# Side-chain replacements in a minibinder against a DUF4279 domain

The target is a DUF4279 domain-containing protein from Planctomycetota: MPKRTYTRAYVSARFRADELDPLTITQALLLPPDTQHRRGEPRLVRTKSGKVEQRTPFPAGSWSMSSEHWVESPRLHIHLLWLLEQLEPHQTAIDEIRANGVMADFFCYSCGLTSTPPSIPQTVRDRADALGFHIEIDHYNTSDGEDVG

The starting binder is a 75-residue helical design: QKLTSKEKKKNRDEFVLLFAKVIFAYLKSSGKKKEKLLELIEEMIEAYQEKAPKDPDYKEIAKRLKKKAKKIISQ

Predicted starting complex, target first:
Amino acid sequence: MPKRTYTRAYVSARFRADELDPLTITQALLLPPDTQHRRGEPRLVRTKSGKVEQRTPFPAGSWSMSSEHWVESPRLHIHLLWLLEQLEPHQTAIDEIRANGVMADFFCYSCGLTSTPPSIPQTVRDRADALGFHIEIDHYNTSDGEDVG
Amino acid sequence: QKLTSKEKKKNRDEFVLLFAKVIFAYLKSSGKKKEKLLELIEEMIEAYQEKAPKDPDYKEIAKRLKKKAKKIISQ
């Protein structure tokens, strides 16, 4: 059986700014977000008792689209490729969004049987750079008993 | 209809989100489902354009949505 070092991955493409109205992202791209909020919206969490409580309000506006339910792969760069394919047709709109001070990034979740984060092919990094998306990798080593799921 | 400014904005927001979801579903579909989604997209554009003269905030949004949708569909 082939040994699989990386076991789970997904990526979220995010647009964030203090006063971002996330609807402007949806209008510009015609891509549906998985999550969105405006600065000051209540942050609701479910407690261990099952009650819904309000925490501190969101500090900034956000628009996020996830690869998680579209890509079935433990390999991080496959998730990045999928998001790049969704975003690259909209280069001009993304340039305008970023010109208005909106930060763009890929937030990458990765799990594996190693502490070493997965490598990302240079061609994928170059395409993210061309869109102006920073890549942030949050990698967890599950072989050491880390509680990450 | 007598809608408040808040209700009008909520309706615009909901329409934009739904339109984006339908466009995305169209792009990911094939066959007869894709044909039905295209019909829905065209109906949604027409419905949005009918509202634009009655709500100035819709006018600019409708222009952008129609232009973007046509480009996406043509490919």

The site centers on the target's L30–P33 loop. On one side lie target D21, L23, T26, Q27 and R38, and on the other M65, W70, W82, Q86 and H90. The binder meets this surface with helices 1 and 3. All structures and binding effects here are computed, and experiments would be needed to confirm them.

Each round makes replacements in the binder and is compared with the running best, initially the starting design.

## Helix 3 and the neighboring face of helix 1

Round 1 combines A25E and K68L. Binder A25 has no steady contact, while K68 lies against target L29 and L30 and hydrogen-bonds to H90 and the A28 backbone. The pair ranks far worse and is dropped. No reliable bound arrangement emerges, so the effect of the added charge cannot be separated from that of the removed lysine.

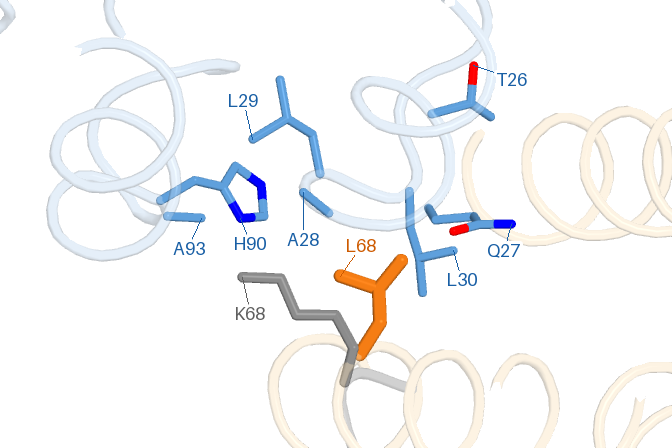
K68L laid onto the earlier design's pose near target A28, L30 and H90, with the old side chain gray, the new one orange and target residues blue. These views use one predicted model apiece and draw its polar contacts as dashes; the text goes by what most predictions agree on, which may be fewer bonds.

Round 2 pairs K68L with V16T, replacing a valine that rests on target L23, T26 and Q27. This variant is predicted to bind worse and is set aside. Binder T16 loses target T26, L68 keeps only target L30, and binder I23 slips off that leucine. Either a more polar position 16 or the lost lysine hydrogen bonds could be responsible.

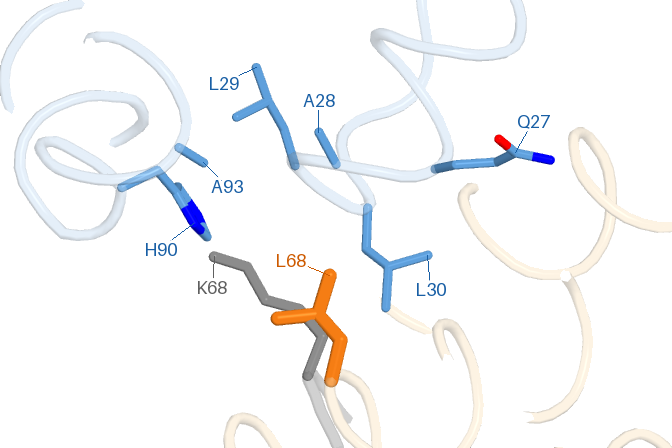
K68L beside target A28, L29, L30 and H90.

## The pocket at target W70 and W82

Round 3 introduces F24I and K28H. Binder F24 sits among target L31, P32, M65, W70 and W82, and K28 touches W70 and hydrogen-bonds to Q86. The replacements are expected to hurt badly, and neither is kept. The complex has no dependable model, though shortening both side chains plausibly leaves this pocket underfilled.

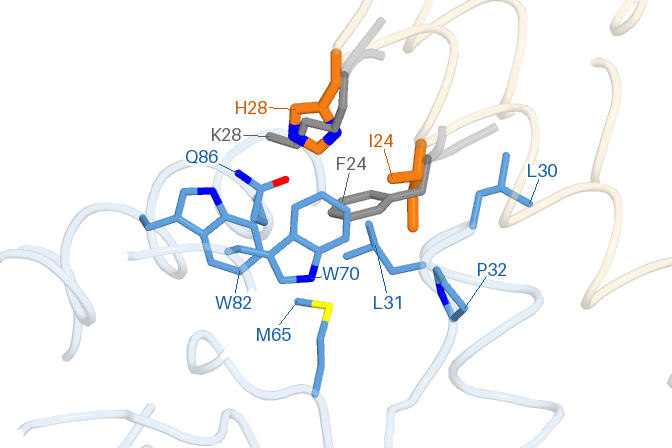
F24I and K28H with target P32, M65, W70, W82 and Q86.

In round 4, F24I comes with V16Q, at the valine lying over target T26 and Q27. The design comes out far behind in the prediction and is discarded. Again the binder cannot be placed with confidence. The shared F24I is a suspect, since a branched isoleucine lacks the reach and flat face of a ring, but it is not tested alone.

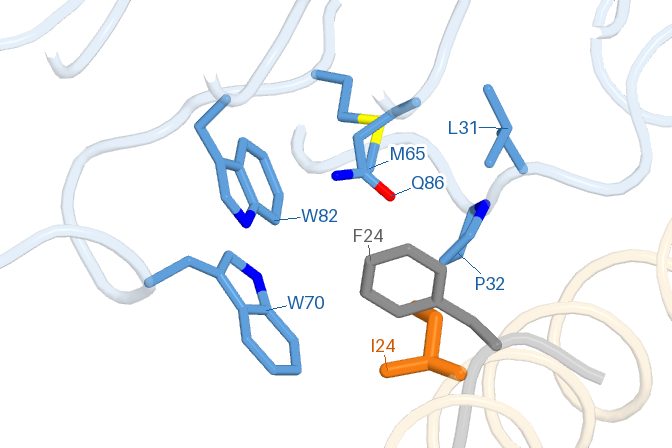
F24I laid onto the earlier design's pose among target L31, P32, M65, W70 and W82.

Round 5 changes the same valine and phenylalanine through V16I and F24M. It ranks worse, leaving the starting design in place. Binder M24 retains only target P32 and W70, and I16 loses target L23. Binder L17 and A20 gain contacts, but the D13 salt bridge to target R38, the K28 bond to Q86 and the I23 contact with L30 disappear. Flexible methionine appears to be only a partial substitute for the ring.

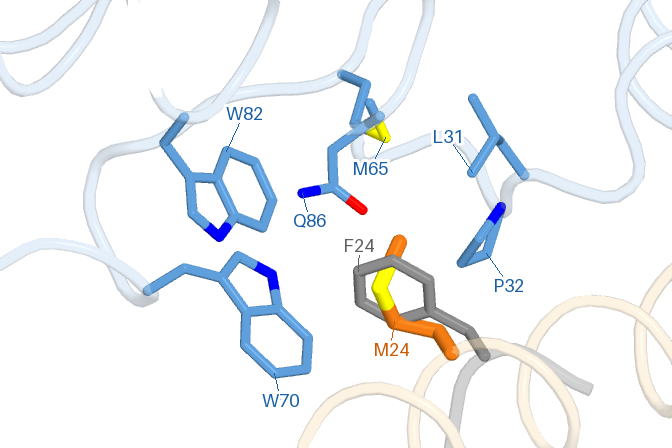
F24M with target P32, M65, W70 and W82.

## Around target L30

Round 6 applies A20G and I23V to residues that both touch target L30. The pair is predicted to impair binding and is not retained. Binder V23 still reaches that leucine, but G20 only grazes it and target P32. Glycine removes a close-fitting methyl group and tends to destabilize helices, either of which may contribute.

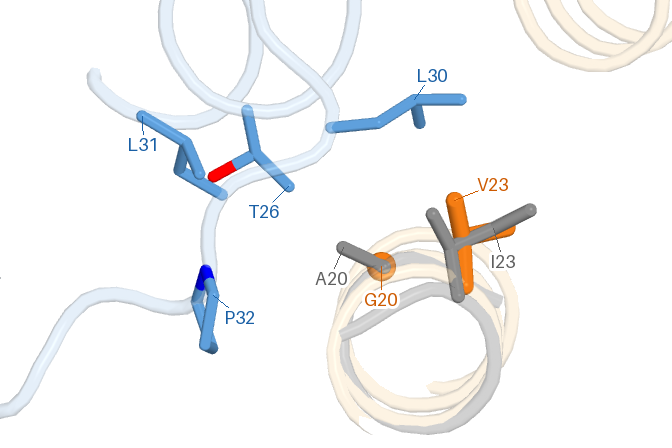
A20G and I23V near target L30, L31 and P32.

Round 7 tests I23L and A69G, where the isoleucine leans on target L30 and the helix 3 alanine just brushes it. The ranking is essentially unchanged, so the running best stays. Binder L23 preserves the contact, G69 has none that persists, and K68 loses target L29. Position 23 seems to tolerate another aliphatic side chain of equal size.

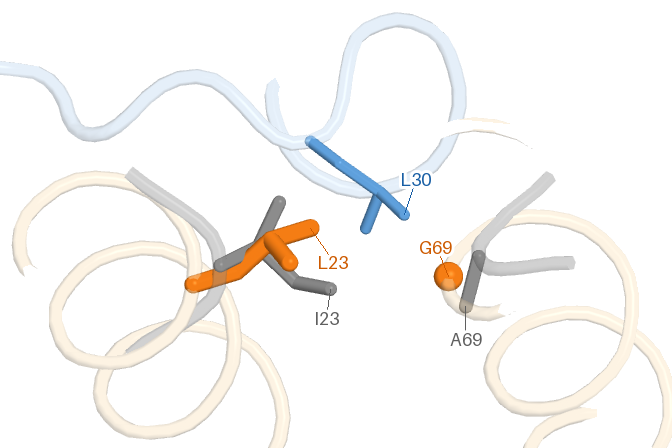
I23L and A69G beside target L30.

Round 8 makes F19W and I23M, again at residues resting on target L30. The variant is predicted to bind much worse and is dropped. Binder M23 holds the contact, but W19 scarcely makes it. On helix 3, I72 loses target L30, and K68 loses target L29 and its bond to H90. The bulky indole may disturb how the helices close around the leucine, although methionine could share the blame.

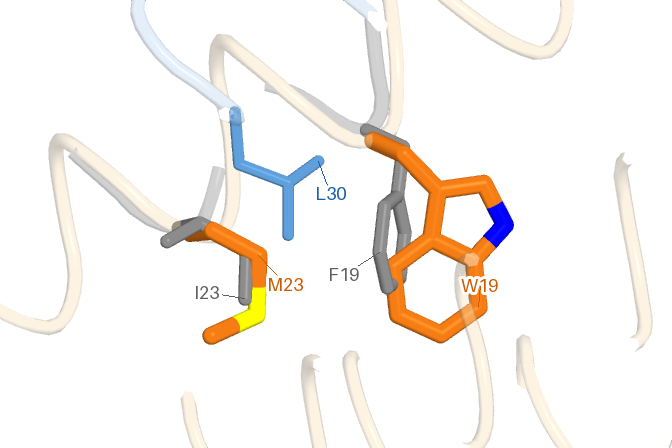
F19W and I23M beside target L30.

Round 9 brings L27K and R64N, at binder positions with no steady target contact. The design ranks better and becomes the running best, carrying both replacements. Binder K27 lightly touches target L31, N64 remains out of contact, and K68 gives up target L29 and its bond to H90. These contacts do not explain the gain.

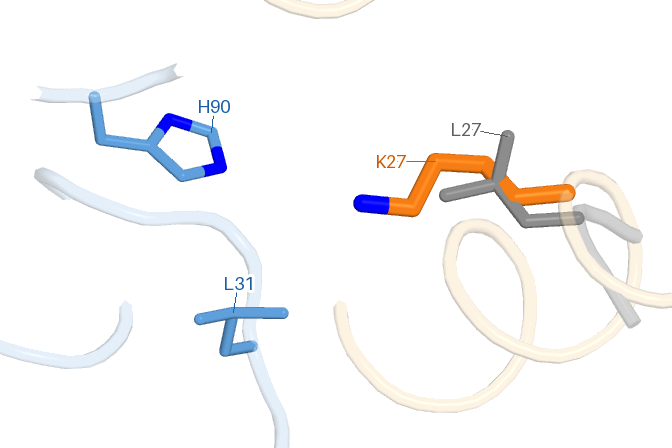
L27K near target L31 and H90.

Round 10 combines A20E, at the alanine against target L30, with I61L, at a helix 3 residue touching target Q27. These are expected to hurt severely and are not kept. No trustworthy pose results. A likely cause is that glutamate pushes a long, charged side chain against a nonpolar loop where a methyl group fitted.

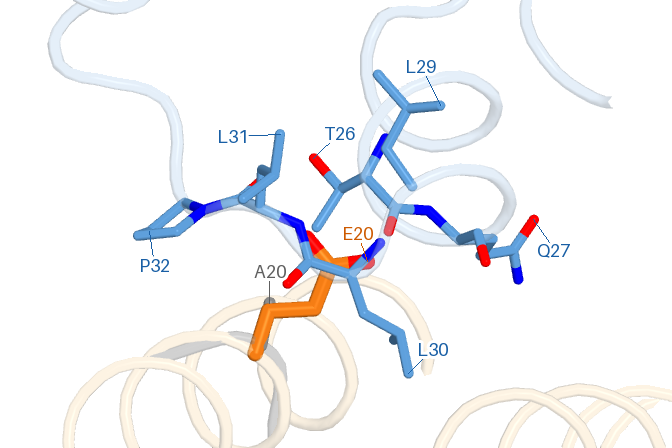
A20E laid onto the earlier design's pose near target L30, L31 and P32.

Round 11 makes F19L and I61T, reducing side chains that contact target L30 and Q27, respectively. The pair comes out ahead in the prediction and joins the running best. Binder L19 maintains its contact, T61 only skims target Q27, and A20 now also reaches target L31 and P32. Less bulk may let helix 1 settle closer to the loop, consistent with the tryptophan result, but neither replacement can be credited alone.

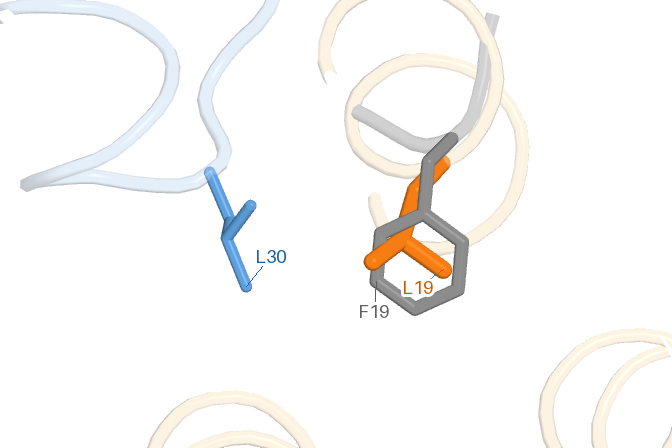
F19L beside target L30.

## Along helix 1, from target D21 to W70

Round 12 joins K9Y with F24L. Binder K9 forms a salt bridge with target D21 while lying near the like-charged R38, and F24 fills the tryptophan-lined pocket. The variant ranks far worse and is discarded. Binder Y9 finds no stable partner, and L24 keeps target P32, M65 and W70 but loses L31 and W82. Binder K28 trades its bond to target Q86 for contact with W82 and a salt bridge to E85. Incomplete filling of the pocket is again a plausible cause.

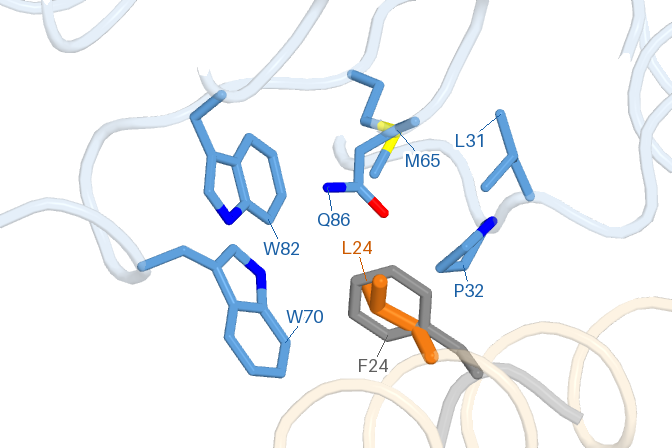
F24L among target L31, P32, M65, W70 and W82.

Round 13 tests V16I and K68I. In the running best, binder V16 contacts target T26 and Q27, while K68 only brushes target Q27, A28 and L30. The pair is predicted to bind worse and is dropped. Yet binder I16 adds target L23, I68 settles on L30, and L17 gains T26. The added contacts do not account for the outcome.

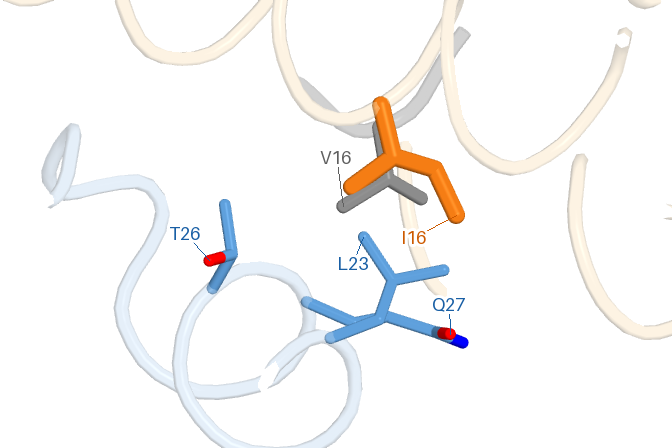
V16I with target L23, T26 and Q27.

Round 14 pairs K9Y, removing the salt bridge to target D21, with D13V, at an aspartate touching target L23. Predicted binding is about the same, and the running best is unchanged. Binder Y9 now hydrogen-bonds to target D21 and R38 and lies against D21 and L23, while V13 also contacts that leucine. Binder V16, F24 and L65 gain contacts, and K28 loses its bond to target Q86. Tyrosine is thus tolerable in this pairing, which points toward F24L as the larger problem in round 12.

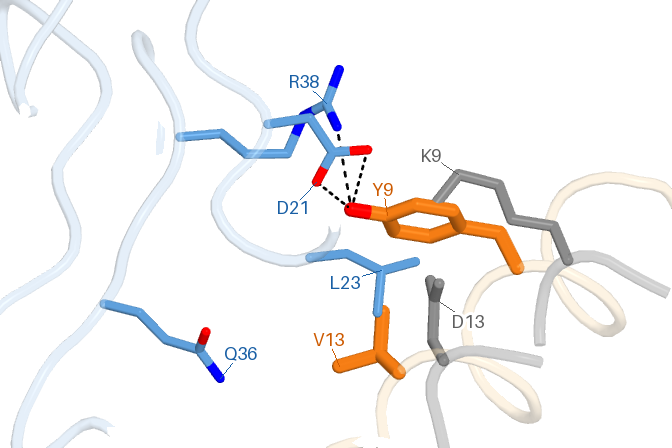
K9Y and D13V with target D21, L23 and R38.

Round 15 introduces L17H and F24T, replacing the leucine on target P33 and the ring in the pocket. The design falls far behind in the prediction and is not kept. Its bound position is unresolved. Both replacements put more polar groups on nonpolar surfaces, and threonine is probably much too small for the pocket.

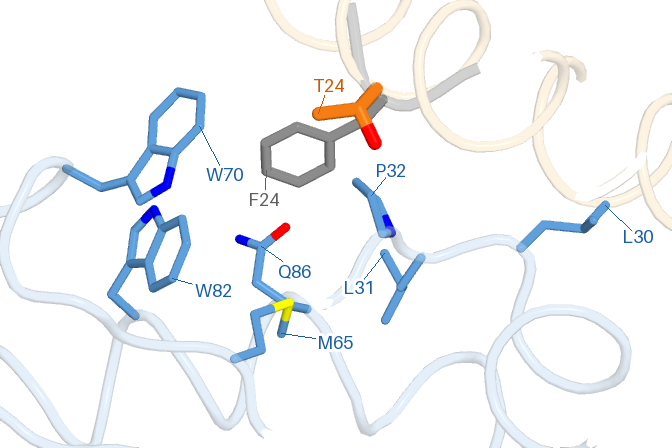
F24T near target L31, P32, M65, W70 and W82.

## The margins of the interface

Round 16 combines I23V, at a contact with target L30, and K28Y, at the lysine bonded to target Q86. It ranks worse and is set aside. Binder Y28 lies against target W70 and W82 and hydrogen-bonds to W82 and Q86, and K27 also bonds to Q86. However, binder V23 loses steady contact and A20 loses target P32. Gains at the rim may not repay looser central packing.

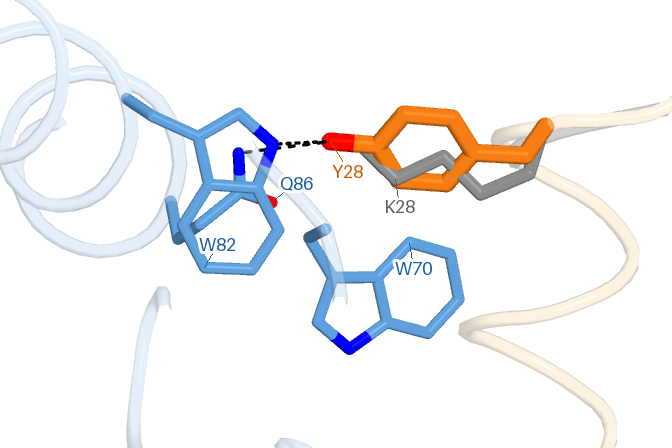
K28Y with target W70, W82 and Q86.

Round 17 makes K9A and L65S. The lysine pairs with target D21, and the helix 3 leucine lightly touches target Q27 and L30. The replacements are predicted to impair binding, and neither is retained. Binder A9 has no lasting contact, S65 just grazes target L30, and A20 loses target P32, although V16 and K68 gain packing. Alanine offers nothing in place of the salt bridge, and serine may weaken the binder's own core.

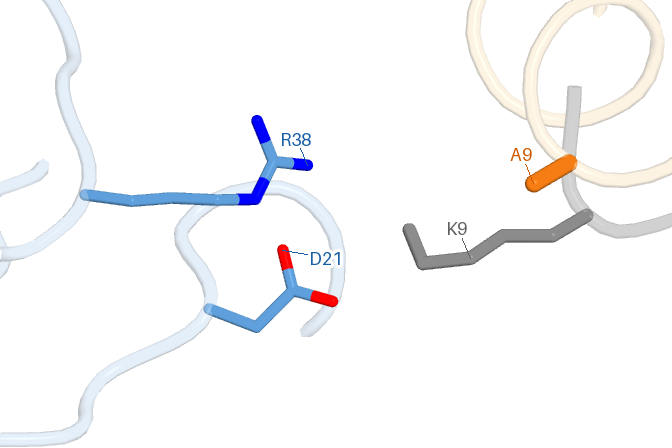
K9A near target D21 and R38.

Round 18 tests R12L and K68L. Binder R12 is in marginal contact with target D21 and Q27, as K68 is with target Q27, A28 and L30. The pair is expected to help and becomes the running best. Binder L68 rests on target L30, L12 only brushes Q27, and K28 loses its bond to Q86. Unlike in rounds 1 and 2, K68 has no hydrogen bonds left to lose, which may make leucine a better trade. The partner replacements also differ, so R12L could supply the gain.

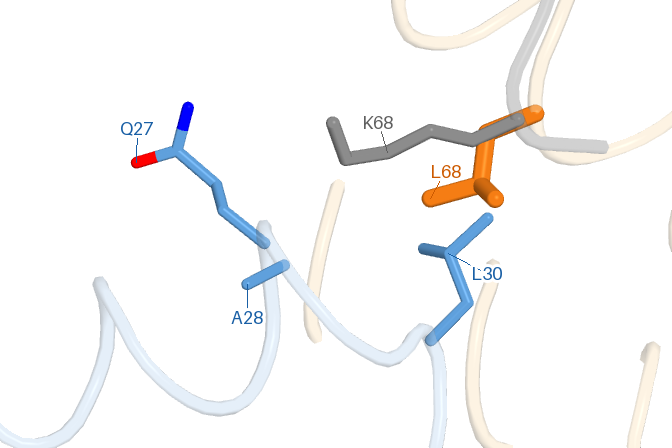
K68L beside target Q27, A28 and L30.

Round 19 applies V16A and I72L, where the valine contacts target T26 and Q27 and the isoleucine contacts target L30 and H90. The variant is predicted to bind worse and is dropped. Binder L72 preserves its contacts and L65 gains target Q27, but A16 only skims the surface. Lost packing at position 16 is the likelier cause.

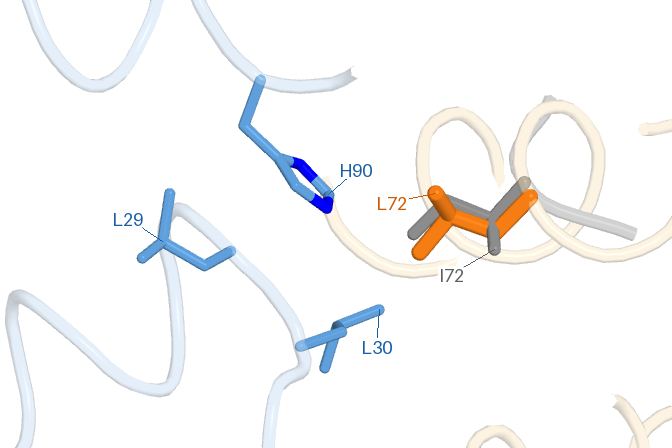
I72L with target L29, L30 and H90.

## The assembled interface

The overall best is the round 18 design, carrying R12L, F19L, L27K, I61T, R64N and K68L. It ranks far better than the start, and its interface is predicted with confidence.

Its sequence is: QKLTSKEKKKNLDEFVLLLAKVIFAYKKSSGKKKEKLLELIEEMIEAYQEKAPKDPDYKETAKNLKKLAKKIISQ

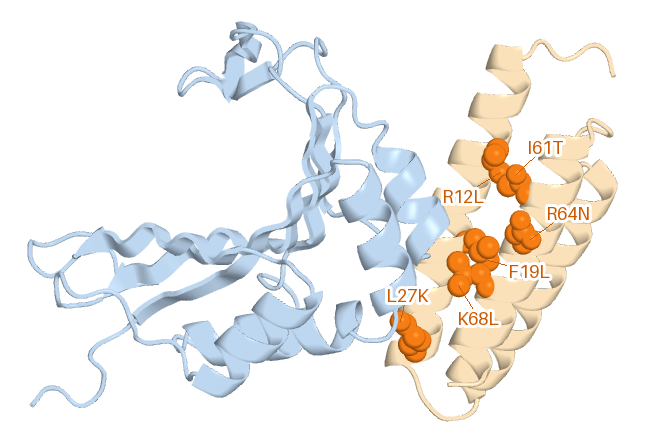
The final complex, with the target pale blue, the binder pale orange and side chains that differ from the start as orange spheres.

## What the target asks of a binder

The predictions favor a nonpolar collar around target L30, formed by binder L19, A20, I23, L68 and I72. Position 20 appears to need a small side chain, since variants with glycine or glutamate rank worse. Leucine is preferred to tryptophan at 19, and position 23 accepts isoleucine or leucine, whereas variants with valine or methionine fall behind.

The pocket of target L31, P32, M65, W70 and W82 appears to want phenylalanine at binder position 24. Every variant with isoleucine, leucine, methionine or threonine there is predicted to bind worse. Further along helix 1, the models favor keeping L17 on target P33 and V16 on target T26 and Q27. Near target D21, position 9 seems to need a long side chain with a polar tip, either lysine or, alongside V13, tyrosine.

Because replacements come in pairs, these preferences remain inferences. Overall, the predictions argue against shrinking the pocket ring, putting charge or excess bulk against the L30 loop, and trading central packing for hydrogen bonds at the rim.